Q: The target is a bacterial thioesterase domain-containing protein: MNSLKTERDYFKDSEYLLPIINAEATYIKPIKVADELTVNMSVTQLKDSSFELTYSFYKDNAILAKAKTVHVCVNKEKFEKTSIPEELNNHLIFHKNL

The starting binder is a nanobody: DVQLVESGGGLVHPGGSLRLSCAASGRTLSNYVVGWFRQAPGKDREFVAAIIWSLGSAYYADSVQGRFTISRDNDKNSVYLQMNSLKPEDTAVYYCAANEVGRGGLSSSDSAYWGRGTQVTVSS

A model of the two together, with the target as the first chain:
Amino acid sequence: MNSLKTERDYFKDSEYLLPIINAEATYIKPIKVADELTVNMSVTQLKDSSFELTYSFYKDNAILAKAKTVHVCVNKEKFEKTSIPEELNNHLIFHKNL
Amino acid sequence: DVQLVESGGGLVHPGGSLRLSCAASGRTLSNYVVGWFRQAPGKDREFVAAIIWSLGSAYYADSVQGRFTISRDNDKNSVYLQMNSLKPEDTAVYYCAANEVGRGGLSSSDSAYWGRGTQVTVSS
Repeated sequence: MNSLKTERDYFKDSEYLLPIINAEATYIKPIKVADELTVNMSVTQLKDSSFELTYSFYKDNAILAKAKTVHVCVNKEKFEKTSIPEELNNHLIFHKNL
Repeated sequence: DVQLVESGGGLVHPGGSLRLSCAASGRTLSNYVVGWFRQAPGKDREFVAAIIWSLGSAYYADSVQGRFTISRDNDKNSVYLQMNSLKPEDTAVYYCAANEVGRGGLSSSDSAYWGRGTQVTVSS
């Protein structure tokens, strides 16, 4: 599963940026340098101008770590908070309900 | 309160480079977004670059992407803008701005702090 692409890549050349304003991680089991991990991503909060993504990291069906990022939609012209564009918001709603 | 003092502006030929500095005092910037804006005569102030201090992640206006690099130095409580491949269109007063993360951004927020600016002139 390739769910780690940034929303910036999705909206390349758009009028918006999606800066990450918070990131945190929880380590459950050791992760080793050569481990091959599967990453599942979900939308765990969705607001008018921001959303939260949660990531679960697995090896061989065992969860090793979790992470969260909070993203804010800002316009490129002034770096000001703005509503999430409709197309992105529809994708986030779809993923949140999964 | 946070005070921001810009430096490093000057006159440079097209294709040249300059490095701007923004020294912050009053508070550490660990919970801040810090950025650069510019304003040419007769134009609106526009976003150039921003960095989320705690994460080190950087964001750029399309017009400077690939030419400018924003960075920070935690020990000096400072932000830098390395400007390469300068063009006459980059001529402007450059302002440093800072605001707490989550306070609506930088440009129009009443809670943002601004420096007084430093002039950059790119001319033959």

How does it sit?

A: All structures and binding effects here are computed, and none is measured. Numbering is sequential along each chain, without an antibody scheme. Binder Val33, Phe47, Ala50 and Leu106 gather around Phe79 in a target loop. In CDR2, Leu55 covers target Ile20 to Asn22, while Tyr59 rests on target Pro19 and hydrogen-bonds to the Ile20 backbone. CDR3 adds backbone hydrogen bonds to target Phe79, Glu80 and Lys81.

Q: What do the binder replacements I52R and V101L do?

A: Predicted binding is greatly reduced. Binder Ile52 and Val101 originally lie by target Ile20 and Ile21, respectively. Arginine may suit that nonpolar patch poorly, but this candidate has no reliable pose to show a cause.

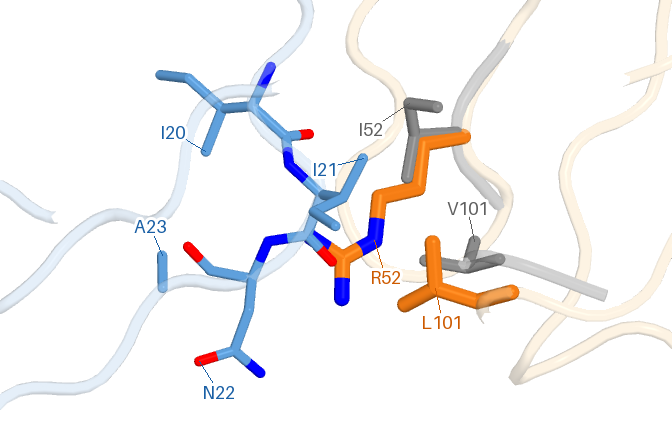
I52R and V101L on the parent's pose near target Ile20 to Ala23, with old side chains gray, new ones orange and target residues blue. Here and below, any dashes link polar atoms that lie close in one sampled model; a bond that most other predictions lack is treated as absent in the text.

Q: And A50G with G104Q?

A: This pair sharply reduces predicted binding. Glycine removes a methyl group that meets target Phe79, and glutamine might disturb the backbone bond from binder Gly104 to target Lys81. Without a dependable pose, both explanations are tentative.

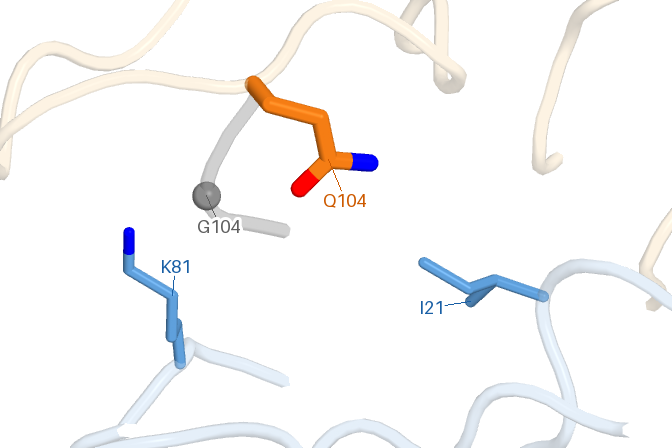
G104Q on the parent's pose, with target Ile21 and Lys81.

Q: What about G102Y and A112V in CDR3?

A: Predicted binding is improved, making this candidate the parent. Neither old residue contacts the target steadily, nor does Val112. Tyr102 only grazes target Ile21, and binder Gly104 loses its bond to target Lys81, so the contacts leave the gain unexplained.

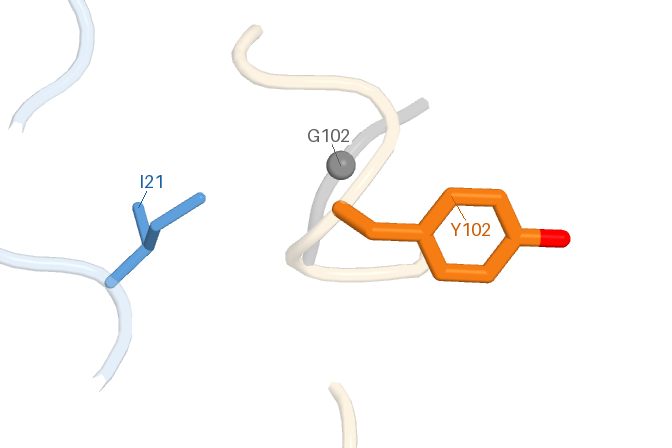
G102Y beside target Ile21.

Q: How do I52V and S107G fare?

A: They improve predicted binding, and both carry forward. Val52 brushes target Ile21 as well as Pro19 and Ile20. Position 107 trades packing against target Lys78 and Glu80 for slight contact with Lys81. The binder shifts, moving its Phe37 from target Lys78 to Phe79 and its Phe47 onto target Leu17 and Lys76. Smaller side chains may permit this seating, though neither replacement is isolated.

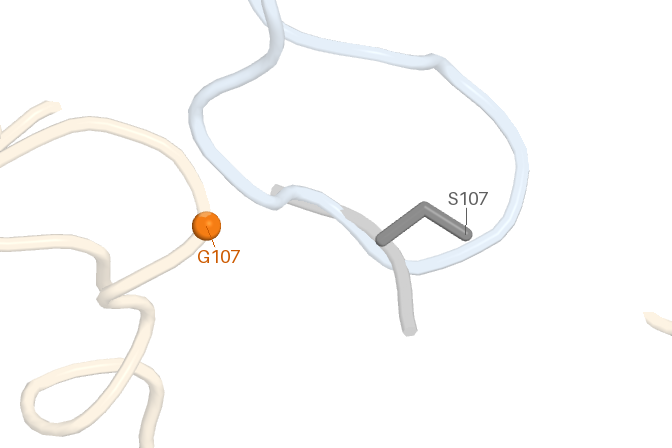
S107G, with the previous binder superimposed on the new pose.

Q: What comes of V33W with L106N?

A: Predicted binding is reduced. In CDR1, Trp33 reaches beyond target Phe79 to Pro19, Ile21, Val72 and Val74. However, Asn106 gives up leucine's packing against target Asp48 and Thr82, and binder Val101 loses target Val72 and Lys81. The large ring may gain its contacts at CDR3's expense.

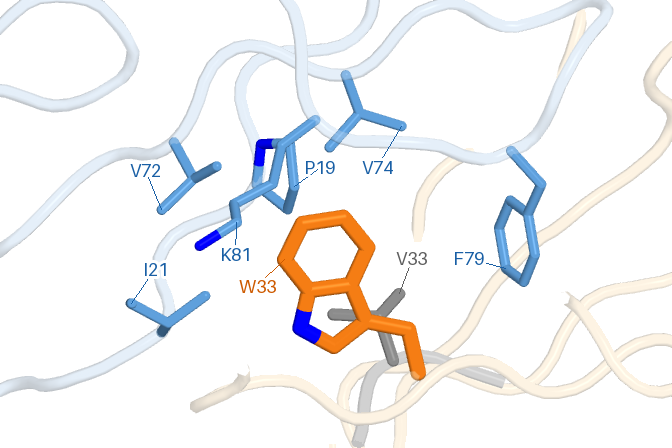
V33W among target Pro19, Ile21, Val72, Val74, Phe79 and Lys81.

Q: And W53F, S57N and G104A?

A: With improved predicted binding, this becomes the parent. Ser57 only skims target Ile20, whereas the longer Asn57 hydrogen-bonds to its backbone, a plausible but unisolated source of the gain. Position 53 still lacks steady contact, and Ala104 loses glycine's backbone bond to target Lys81.

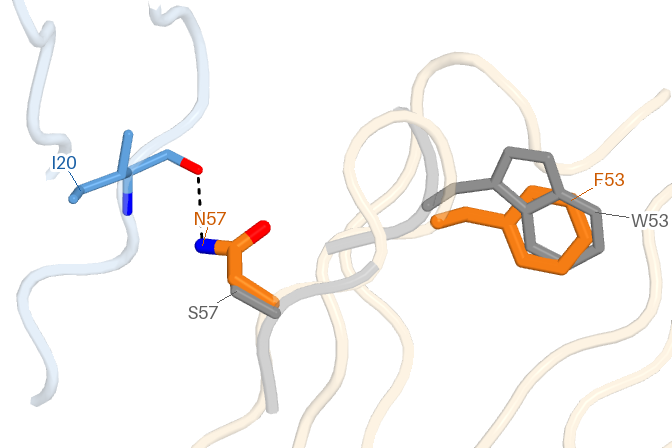
S57N and W53F, with target Ile20.

Q: What happens with G35L, L55I and V101T?

A: They reduce predicted binding. Leu35 meets target Phe79 more fully than glycine, but Ile55 loses packing against target Ile21 and Asn22, and Thr101 lets go of target Val72 and Lys81. The pose shifts, returning binder Phe37 to target Lys78. The losses may outweigh the added packing.

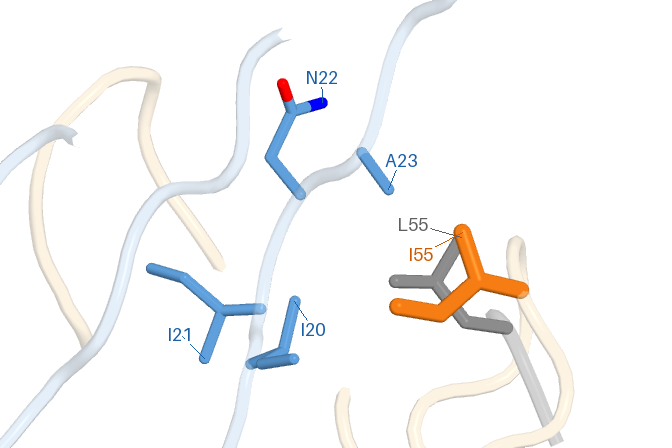
L55I beside target Ile20 to Ala23.

Q: How about Y59T and R103Y?

A: Predicted binding is greatly reduced. Thr59 merely brushes target Leu17, apparently too short to reproduce tyrosine's packing against Pro19 and bond to Ile20. Tyr103 also loses arginine's backbone bond to target Lys81, so either replacement could contribute.

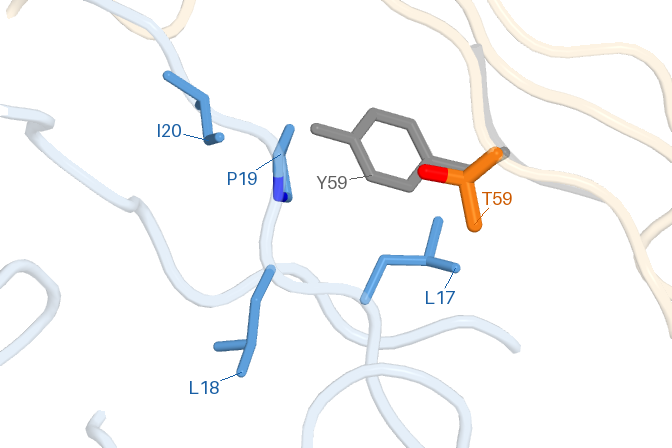
Y59T with target Leu17 to Ile20.

Q: And R103Q with S108K?

A: Predicted binding is essentially unchanged, and the parent stays. Position 103 loses its bond to target Lys81, and position 108 its light touch on target Glu80, suggesting both contacts are dispensable.

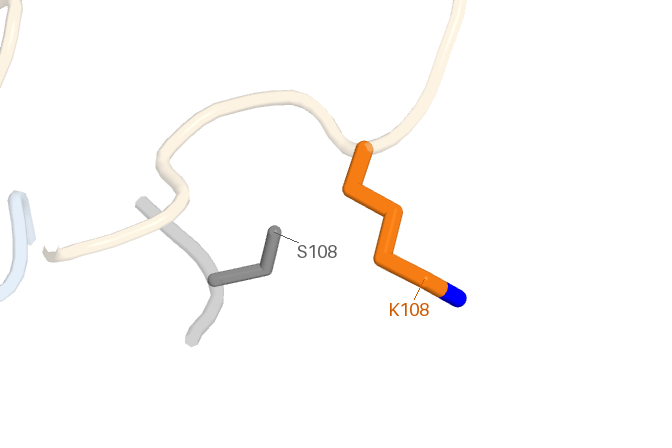
S108K, with the parent superimposed on the candidate's pose.

Q: What does Y59T do alongside A104V?

A: The reduction in predicted binding is large. Thr59 again forfeits target Pro19 and Ile20, while Val104 loses only a glancing contact with target Lys81. The shared replacement points to binder Tyr59 as an anchor.

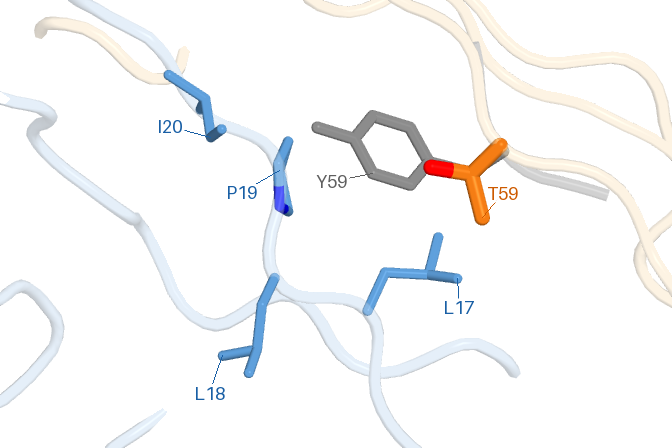
Y59T near target Leu17 to Ile20.

Q: What about N57F, A97F and L106H?

A: Together they strongly reduce predicted binding. Phe57 lies against target Ile20, but its ring cannot supply asparagine's hydrogen bond. Phe97 meets target Phe79 as alanine does, and His106 loses target Asp48. The binder shifts and its Asn99 releases target Phe79, possibly because of crowding.

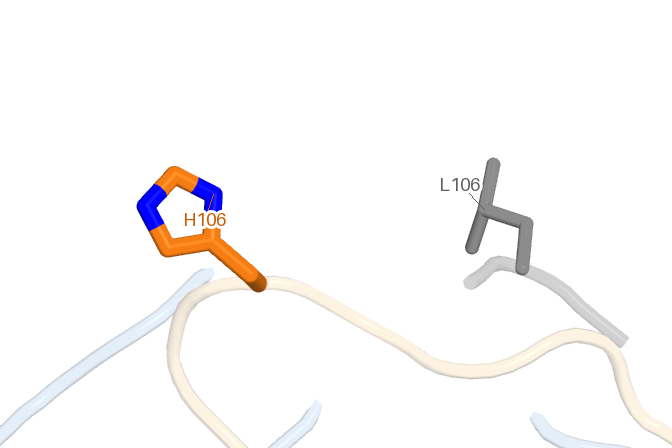
L106H, with the parent overlaid on the candidate's pose.

Q: And L106V with S109T?

A: Predicted binding stays about the same, so neither is kept. Position 106 moves its packing from target Asp48 to Thr82, while Thr109 grazes target Glu80 as serine does. A smaller aliphatic residue seems acceptable at 106.

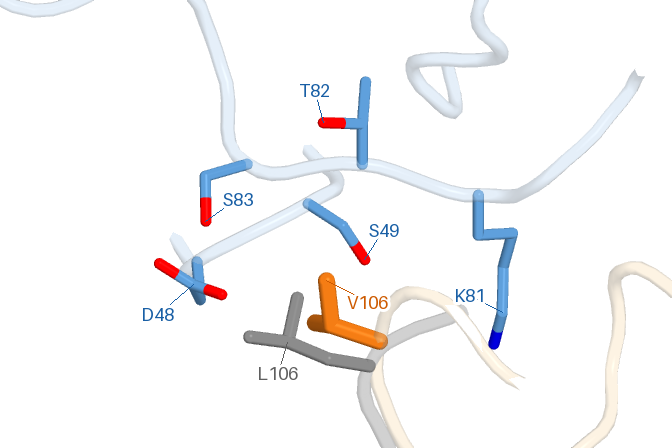
L106V with target Asp48, Ser49, Lys81, Thr82 and Ser83.

Q: How do G35I and R103H fare?

A: They leave predicted binding roughly unchanged, and the parent stands. Ile35 packs more fully against target Phe79, while His103 exchanges the bond to target Lys81 for faint contact with Asn22 and Val70. The pose shifts and binder Phe37 and Ala97 leave target Phe79, so gains and losses may cancel.

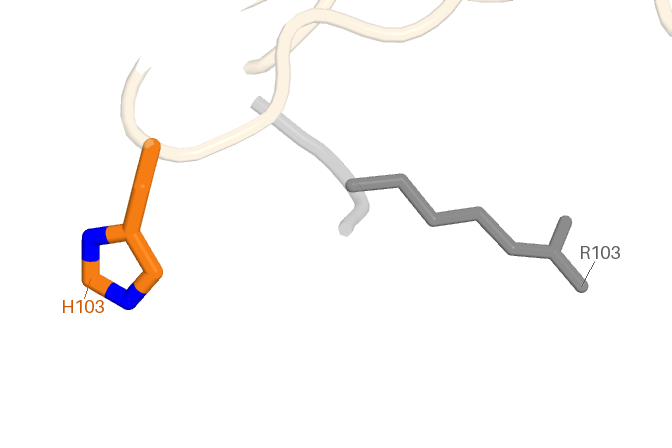
R103H, with the parent aligned to the candidate's pose.

Q: What of Y59W and G105Q?

A: Predicted binding is greatly reduced, and no reliable pose emerges. Tryptophan lacks the tyrosine hydroxyl that presumably bonds to target Ile20. Glutamine could also restrict the CDR3 backbone where Gly105 bonds to target Lys81. The two effects cannot be separated.

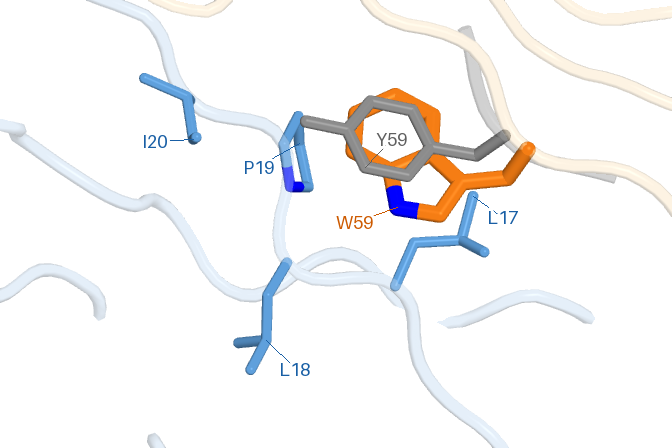
Y59W with target Leu17 to Ile20.

Q: And V101A, Y102R and V112T?

A: Predicted binding is about level, leaving the parent in place. Ala101 packs against target Lys81 instead of Val72. Arg102 preserves the packing and backbone bond that Tyr102 now makes with target Ile21. Thr112 loses target Glu80 but stays against Phe79, adding a bond to its backbone. These side chains appear to do comparable work.

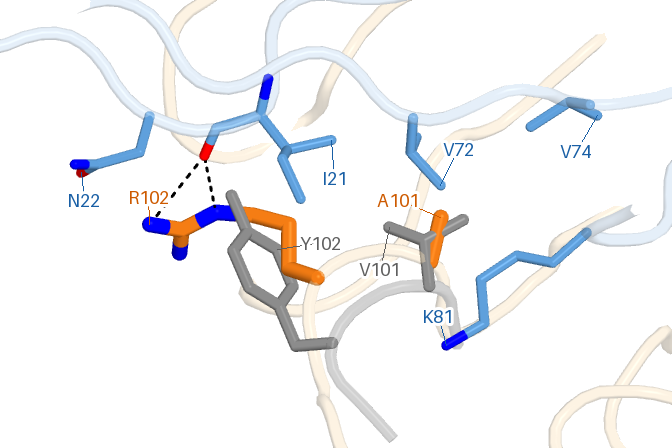
V101A and Y102R with target Ile21, Asn22, Val72, Val74 and Lys81.

Q: What about V33L, A98S and G107A?

A: Predicted binding is effectively unchanged, and none carries forward. Leu33 extends from target Phe79 to Pro19 and Val74, position 98 still skims Phe79, and Ala107 loses glycine's backbone bond to target Lys81. Extra packing may offset that loss.

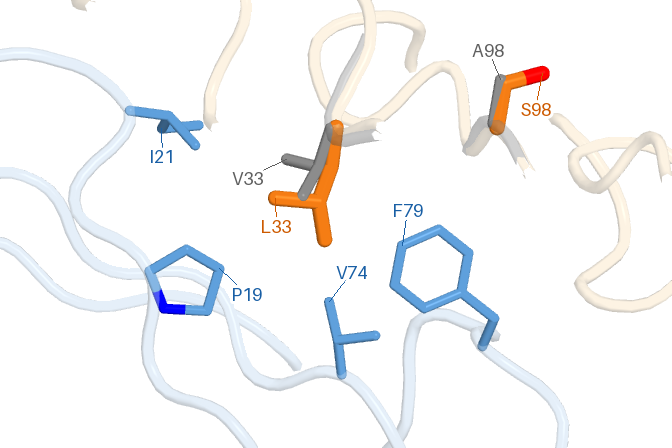
V33L and A98S with target Pro19, Ile21, Val74 and Phe79.

Q: Which design is best overall?

A: It carries I52V, W53F, S57N, G102Y, G104A, S107G and A112V. Its predicted binding is greatly improved over the start, with moderate confidence in the modelled interface.

Its sequence is: DVQLVESGGGLVHPGGSLRLSCAASGRTLSNYVVGWFRQAPGKDREFVAAIVFSLGNAYYADSVQGRFTISRDNDKNSVYLQMNSLKPEDTAVYYCAANEVYRAGLGSSDSVYWGRGTQVTVSS

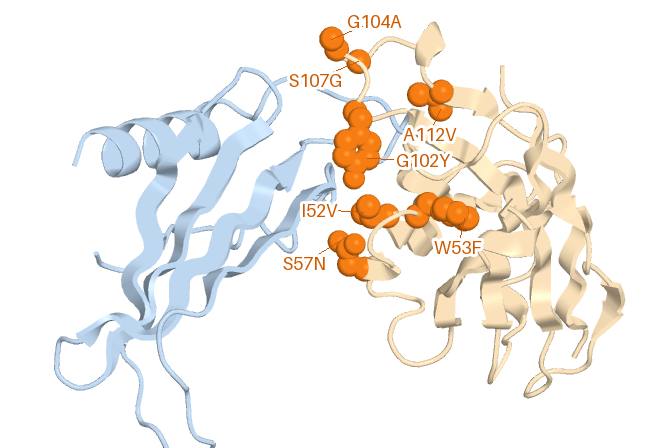
The whole complex, with the target pale blue, the binder pale orange and side chains that differ from the start as orange spheres.

Q: What does this target want from a binder?

A: The predictions favor a largely nonpolar cradle for target Phe79, formed by binder Val33, Phe37, Ala50, Ala97 and Val112, with Asn99 bonding to that target residue's backbone. Along target Pro19 to Asn22, they favor packing combined with hydrogen bonds to the target backbone. That means leucine at binder position 55, asparagine at 57, tyrosine or arginine at 102 and, best supported, tyrosine at 59. CDR3 holds target Lys81 through its own backbone, including Gly105 and Gly107, and leucine or valine suits position 106.

The predictions argue against replacing binder Tyr59. More tentatively, since the replacements come in groups, they disfavor large aromatics at 33, 57 or 97, glycine at 50, arginine at 52, glutamine at 104 or 105, and polar residues at 106. Added bulk around target Phe79 brings no predicted gain in candidates that also give up existing contacts.